Designing a minibinder for bacterial 8-oxo-dGTP diphosphatase

The target is a bacterial 8-oxo-dGTP diphosphatase, an enzyme that breaks down an oxidized nucleotide. The site spans a helix, neighboring strand residues and loops.

Target sequence: MARAYARRVPYAPVLTTLAYVVRDGQVLMCHRIARDTDEQYGKWNGLGGKLEQSEDAAAGIIRELAEEAGIVPTAMTLRGTLNWPGFSGPDGHVFGLVFLVTAFEGEPPQRNVEGELRWVPLEDLMDLDMWEGDRHFLPLLFDDDPRPFHAVIPYAAGRPTGVTVTRL

Starting binder, 66 residues: SDEEEERNNRELLLELLKQLAKLFEELVENEDDEEAVEEIEAAIEEVKKQIRQVLQRLFEIARRMQ

This is the structural model for those sequences.
């Protein structure tokens, strides 16, 4: 009888935070080259990671920036949200909160345990080797629309299959 | 006071971040020495632990001051 009344399985993505740190028209990017067994080897990413159970999104990204880039944000904005169904396989979903950081204390090192940290001019950003899905949201992050973006970027077989964007 | 406690913890945090950045530089300088890399990575994890403790303290202070 319990099987005949099975509940709908709730959508349960891994919660993540992502930050793009801007200084003097440049964005701090991580070039993932520390381990050639890394799934993301050779890719350029923003900074961030998974939320931990006791964290809100701001606490999570503040921790990630401290640990990955040796900085503390002093001005940041929640720039948007991203839903990546299937990013980690058919049942592997990711949801991300995306921050834009415009002021900080500290000085990023040239490398961390994941790879190199580099300041990349905004005009060169889209020339970097990045996840195909990131190419869909990065322009929204830096455009002149003050509203946060909210996007769904579903994945299948490691590639995006669509993009839906809302601004409110 | 909460303001004094916040300032002290922020100063400690910035010092820990400097230590972390220096350890990352040492990791690059010693990347060909497997034993040194293991020791430096352990030191990095220890500094990260201290950073987490200070951040937790700063978040608690911030919530009290609201």

Every structure here, and every gain, loss or tie in binding, is computed rather than measured. Each trial makes one or more swaps in the incumbent, the best design so far.

1. In which direction does L27F shift affinity for the target? Prediction: upward; affinity likely rises. Leu27, on the binder's first helix, only grazes Val113 in a target loop, whereas phenylalanine rests against it. The larger ring probably fills a gap beside this nonpolar side chain. L27F joins the incumbent.

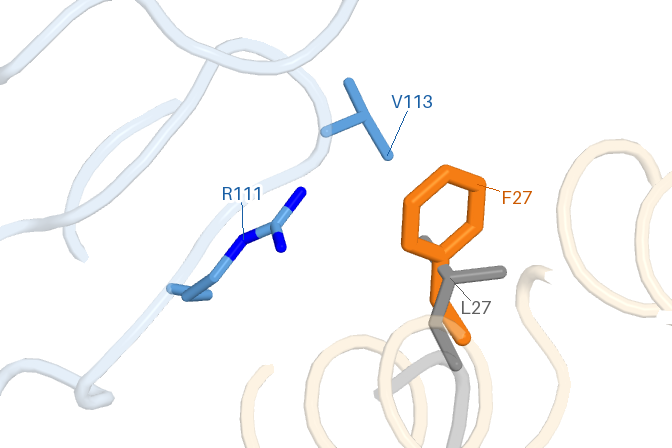
L27F beside target Arg111 and Val113, with the old side chain gray, the new one orange and target residues blue. Throughout, dashed lines are the polar contacts of just the one model drawn; the text goes by what most predictions agree on, which may be fewer bonds.

2. Is the variant with L14D, F24L and K48L better, worse or the same as the incumbent? Prediction: far worse. Binder position 14 loses target Glu105, and the binder sits differently. Its residue 24 leaves target Pro109, Asn112 and Val113 for Phe95 and His150, while its residue 48 leaves target Glu67 for His150 and Leu168. No single swap can be blamed, and none is kept.

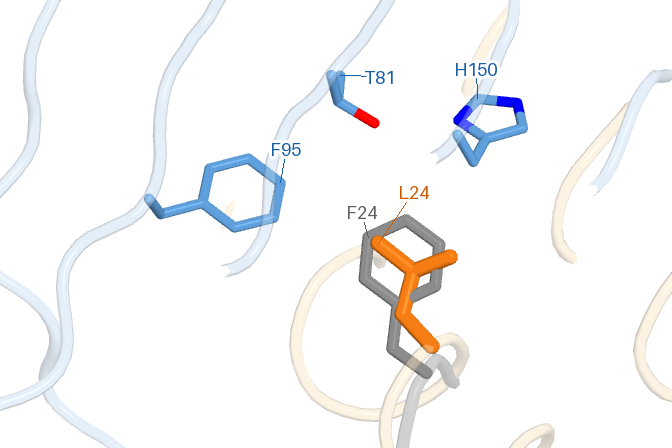
F24L near target Thr81, Phe95 and His150, with the old binder laid onto the new pose.

3. Is binding better after F24Y, or not? Prediction: not better; about unchanged. Tyrosine's hydroxyl lets the binder hydrogen-bond to the backbone of target Glu67. The ring keeps target Asn112 and Val113 but loses Pro109, so gain and loss may cancel. The incumbent keeps Phe24.

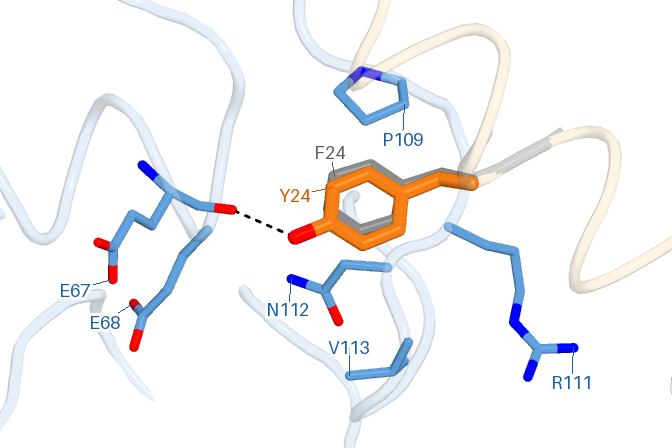
F24Y among target Glu67, Pro109, Asn112 and Val113.

4. Which way do R10L, L17Y and K48V move affinity? Prediction: downward; affinity likely drops sharply. In the incumbent, Arg10 forms a salt bridge with target Glu105, Leu17 covers target Ala66, Gly70 and Ile71, and Lys48 lies against target Glu67. Removing positive charges near glutamates may hurt, but the variant cannot be placed reliably enough to tell. It is discarded.

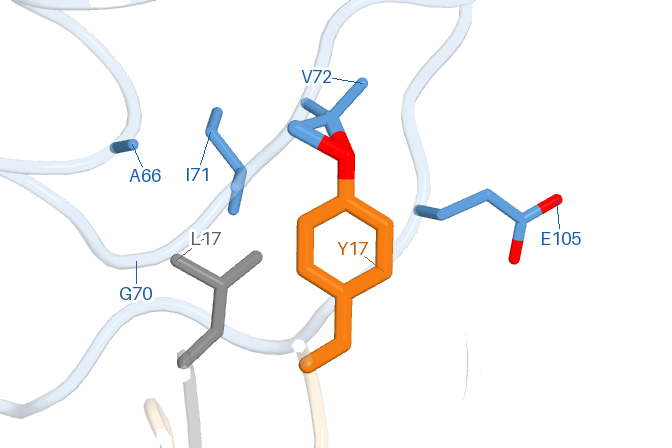
L17Y beside target Ala66, Gly70, Ile71 and Val72.

5. Do L17A, Q53E and F59A make the design better, worse or the same? Prediction: worse. Binder residue 17 no longer reaches target Ile71, and removing the Phe59 ring uncovers target Ala59 and Ile62. Binder residue 53 has no lasting contact either way. The binder's Ala21 and Ile51 now meet target Pro109 and Ala66, respectively, apparently too little to repay the lost nonpolar packing. The incumbent stands.

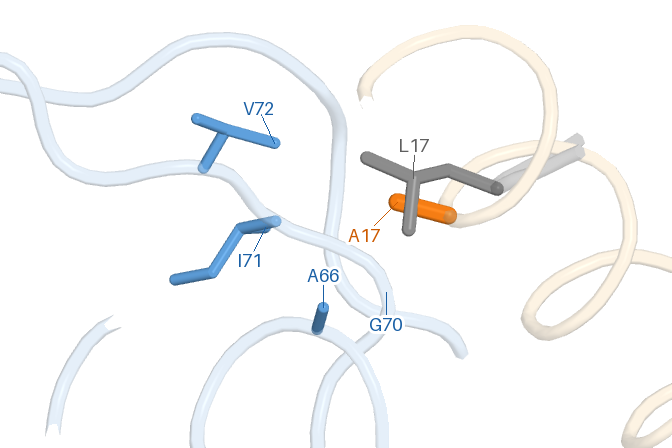
L17A beside target Ala66, Gly70 and Ile71.

6. Does binding improve with R10Y, L55W and Q56V? Prediction: no, it is much worse. The binder gives up the charge that pairs with target Glu105, and tryptophan may be too bulky where Leu55 fits against target Ile62 and Arg63. Binder Gln56 has no stable contact to lose. With no dependable placement for the variant, these explanations are tentative, and the swaps are dropped.

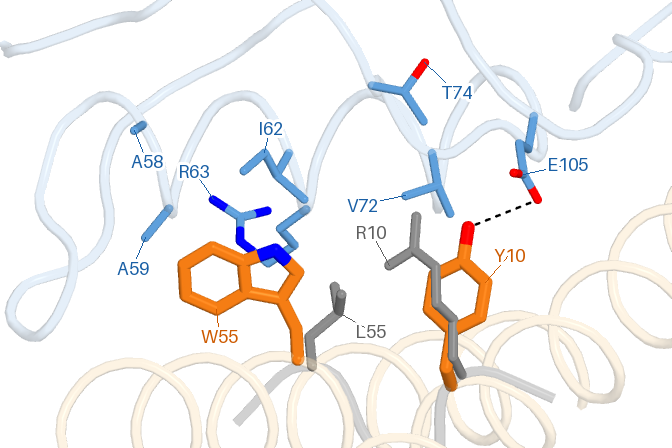
L55W and R10Y with target Ile62, Arg63, Val72 and Glu105.

7. In which direction does L17F shift affinity? Prediction: neither; affinity is likely about unchanged. Binder Phe17 keeps leucine's contacts with target Ala66, Gly70 and Ile71 and extends to Val72. This largely nonpolar patch seems to have room for a ring without rewarding it. The incumbent keeps Leu17.

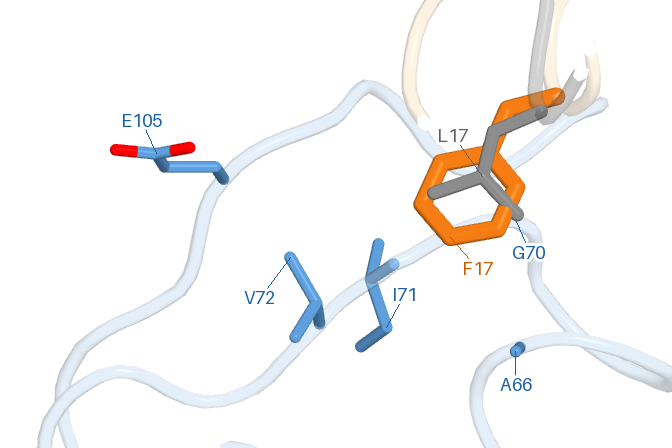
L17F beside target Ala66, Gly70, Ile71 and Val72.

8. Is the F24E variant better, worse or the same? Prediction: far worse. Binder Phe24 spreads across target Pro109, Asn112 and Val113, while glutamate retains only Asn112. A charged, flexible side chain is probably a poor replacement for a ring against proline and valine. The swap is rejected.

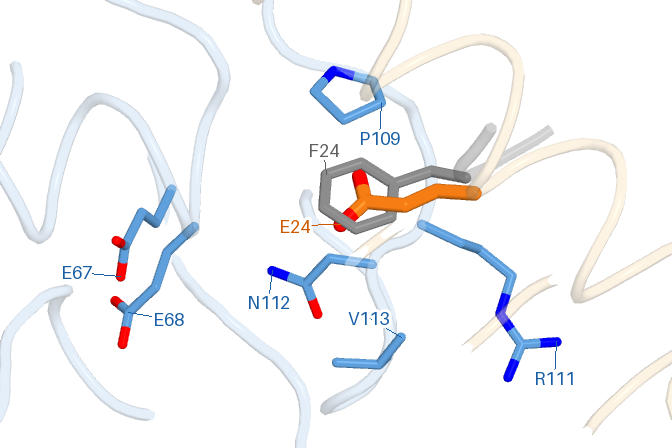
F24E among target Glu67, Pro109, Asn112 and Val113.

9. Is binding better after R52D, or not? Prediction: not; it is much worse. Arg52, on the binder's second helix, forms salt bridges with target Glu52 and Glu67 and lies along target Arg63 despite their like charges. Aspartate loses the bridges and only brushes Arg63. Pairing with the glutamates apparently outweighs the nearby repulsion, and Arg52 stays.

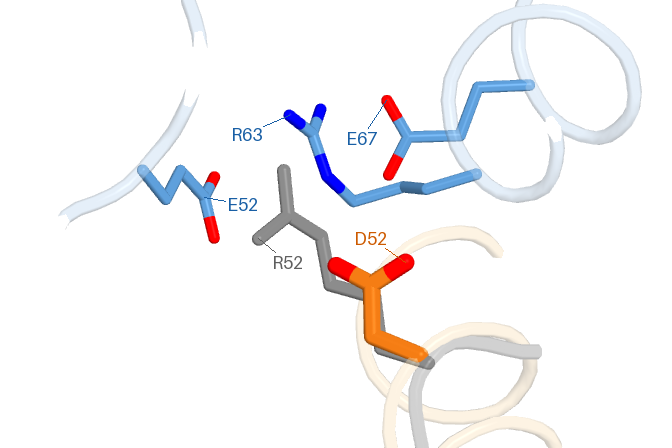
R52D with target Glu52, Arg63 and Glu67.

10. Which way does L20G move affinity? Prediction: neither way; it likely stays about level. Binder Leu20 leans on target Glu67, and glycine gives up that contact. A leucine against a charged residue may contribute little to begin with. The incumbent is unchanged.

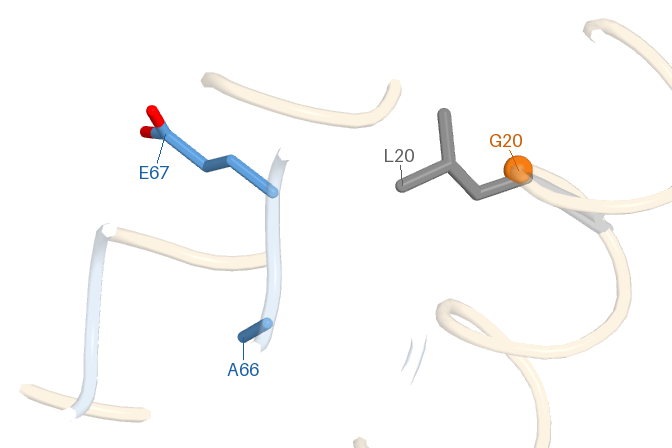
L20G beside target Ala66 and Glu67.

11. How does the variant with R10E, L17E and L55F compare with the incumbent? Prediction: far worse. Binder position 10 now has the same charge as its former partner, target Glu105. Position 17 brings a charge to the target's patch around Ile71, and position 55 adds bulk by target Ile62 and Arg63. Any of these could hurt, but no trustworthy bound arrangement emerges. None is kept.

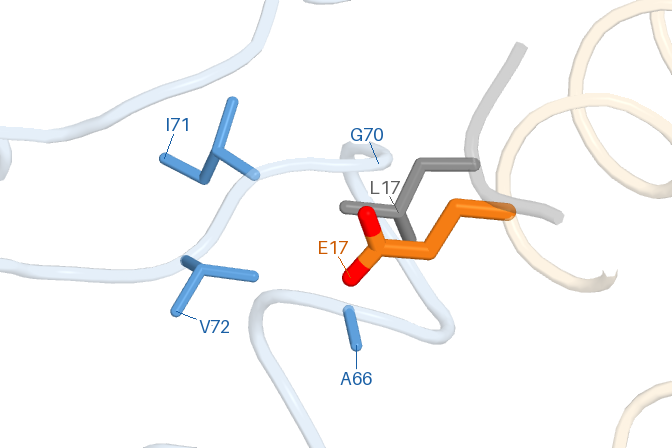
L17E beside target Ala66, Gly70, Ile71 and Val72.

12. Is binding better after L17F, A21K and F24Y? Prediction: better, yes. Binder Phe17 adds target Val72, and Lys21 lies against target Pro109, which alanine hardly reaches. Binder Tyr24 hydrogen-bonds to the backbone of target Glu67, this time keeping Pro109 along with Asn112 and Val113. L17F and F24Y are each neutral alone, so the gain may come from lysine's longer chain or from the combination. All three enter the incumbent.

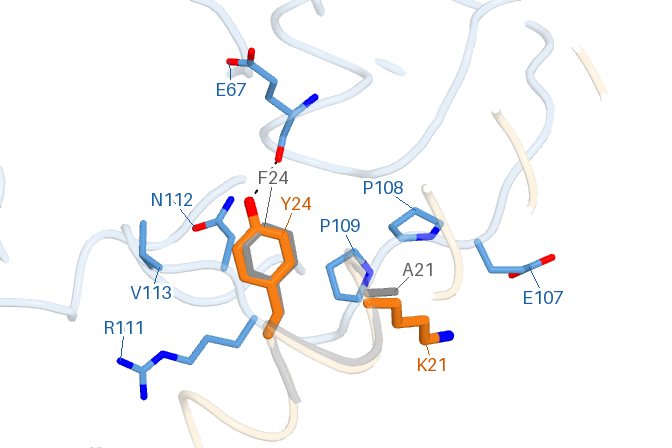
F24Y and A21K with target Glu67, Glu107, Pro109 and Val113.

13. In which direction do R10T, K21R and F27L shift affinity? Prediction: downward, likely by a lot. Binder position 10 loses a faint contact with target Glu105, while Arg21 lies against target Glu107 as well as Pro109. Binder Leu27 only skims target Val113, and Tyr24 loses that valine altogether. Uncovering Val113 is a plausible cause, consistent with trial 1, though it is not isolated here. The incumbent stands.

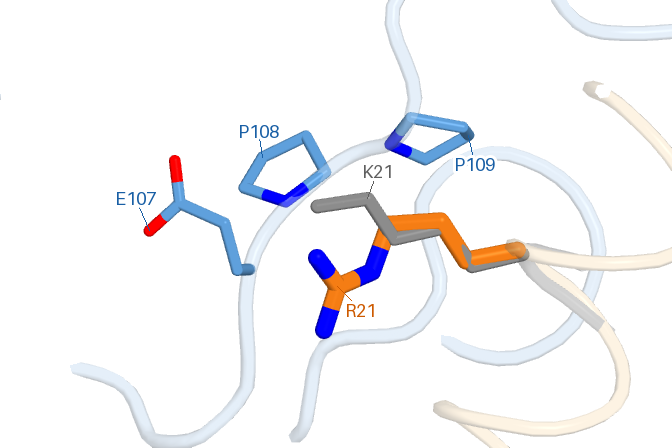
K21R beside target Glu107, Pro108 and Pro109.

14. Is the design better, worse or the same with E6Q and V28G? Prediction: better. Binder residue 6 has no persistent contact before or after. Gly28 surrenders most of valine's contact with target Arg111, but the binder's Tyr24 and Phe27 now both meet that arginine. Removing the valine may let it settle against the rings, although neither swap is tested alone. Both are carried forward.

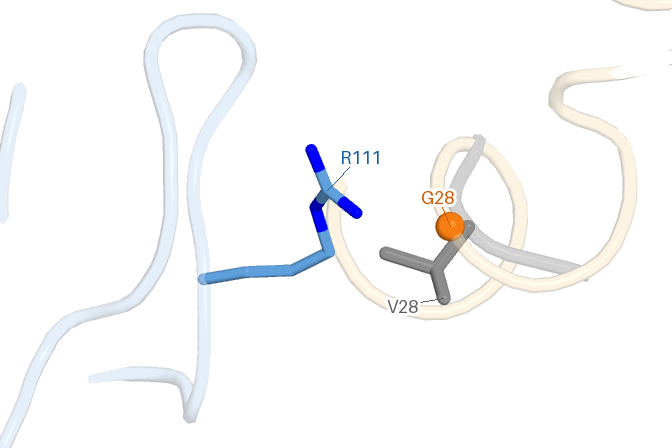
V28G beside target Arg111.

15. Does binding improve after F27I and L55T? Prediction: no, it is far worse. The incumbent's Phe27 covers target Arg111 and Val113, and its Leu55 covers target Ile62 and Arg63. Both replacements are smaller and branch near the backbone, which could cost reach and helix stability. The variant's position on the target is too uncertain to confirm this, and it is set aside.

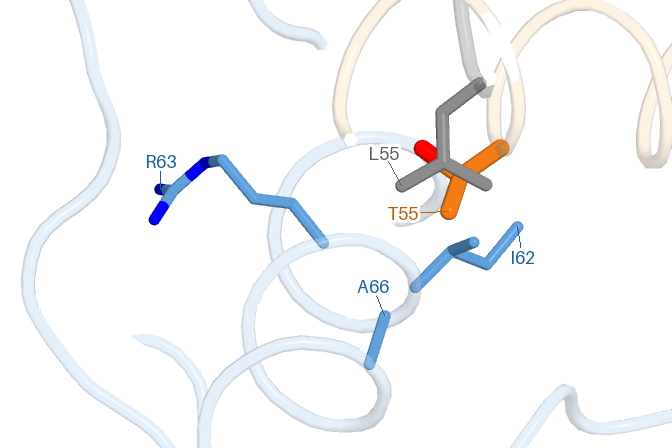
L55T beside target Ile62, Arg63 and Ala66.

16. Which way do L14R and G28S move affinity? Prediction: downward; affinity likely falls steeply. Binder Leu14 rests on target Glu105, yet arginine makes no lasting contact despite its complementary charge. Binder Ser28, like glycine, only grazes target Arg111. The binder also loses the salt bridges from Arg10 to target Glu105 and from Lys21 to target Glu107, and its Leu13 leaves target Val72. This suggests a disturbance along the first helix. Neither swap is kept.

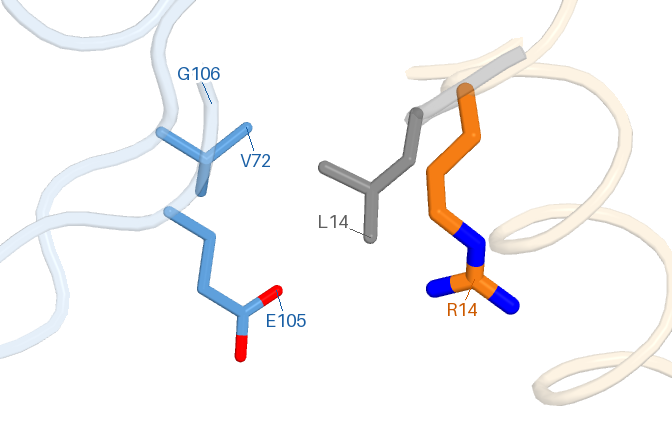
L14R beside target Val72, Glu105 and Gly106.

17. Is the variant with R10Y, Y24T and L55F better, worse or the same? Prediction: far worse. Binder Arg10's charge is no longer available to target Glu105. Threonine is probably too short to span the target's Glu67 backbone and Pro109 loop as Tyr24 does, and Phe55 may crowd target Ile62 and Arg63. The model settles on no convincing complex, so the cause stays open and the incumbent remains.

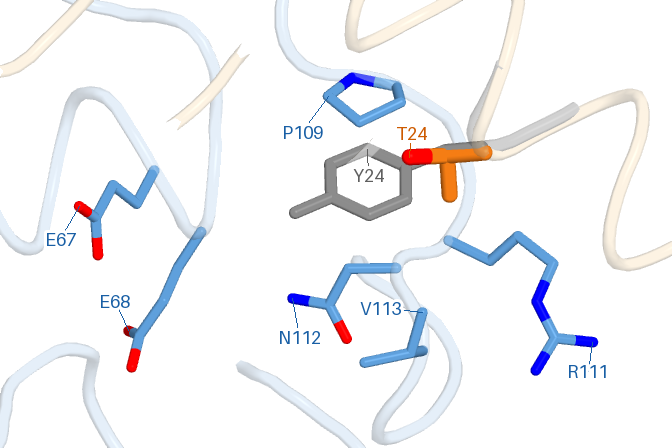
Y24T near target Glu67, Pro109, Arg111 and Val113, with the variant laid onto the earlier design's pose.

18. Is binding better after R10Y, F17W and Y24A, or not? Prediction: not; it is much worse. The binder again loses its charged partner for target Glu105, and Ala24 has neither tyrosine's ring nor its hydroxyl. Binder Trp17 may also overfill the patch formed by target Ala66, Gly70, Ile71 and Val72. The new contacts cannot be assigned reliably, and the swaps are discarded.

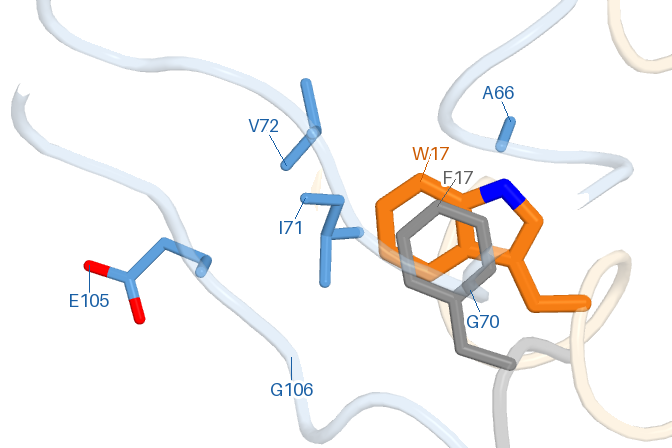
F17W beside target Ala66, Gly70, Ile71 and Val72.

The best design overall comes from trial 14 and carries E6Q, L17F, A21K, F24Y, L27F and V28G. It is predicted to bind far better than the starting design, with a confidently modelled interface.

Final sequence: SDEEEQRNNRELLLELFKQLKKLYEEFGENEDDEEAVEEIEAAIEEVKKQIRQVLQRLFEIARRMQ

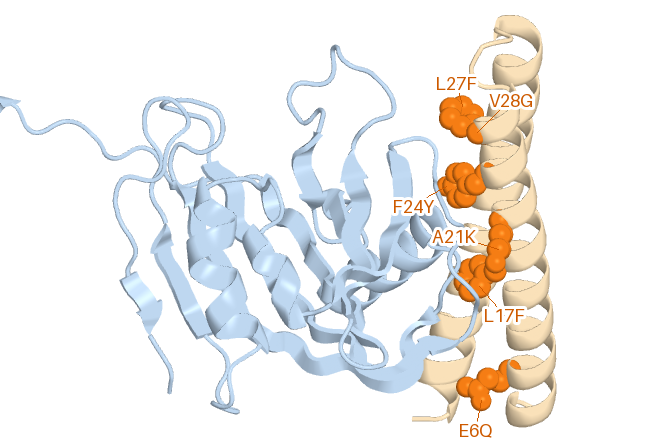
The final complex, with the target pale blue, the binder pale orange and side chains that differ from the start as orange spheres.

What does this target want from a binder? On the first helix, the predictions favor aromatic rings at 24 and 27 against the target loop from Pro109 to Val113, with Tyr24 also bonding to the backbone of target Glu67. They favor leucine or phenylalanine at binder position 17 and, within the combinations tried, lysine at 21 and glycine at 28. Binder Leu13 and Leu14 lie against target Val72 and Glu105, while binder Arg10, Lys21 and Glu31 pair with target Glu105, Glu107 and Arg111, respectively.

On the second helix, the predictions favor a long, positive side chain, Arg52, for target Glu52 and Glu67, with nonpolar Leu55 and Phe59 over target Ile62. The clearest things to avoid are acidic residues at binder positions 24 and 52. Designs that shrink 24, 27 or 59, or replace Arg10, Leu14, Lys48 or Leu55, are also predicted to suffer, although that evidence comes mostly from combined swaps.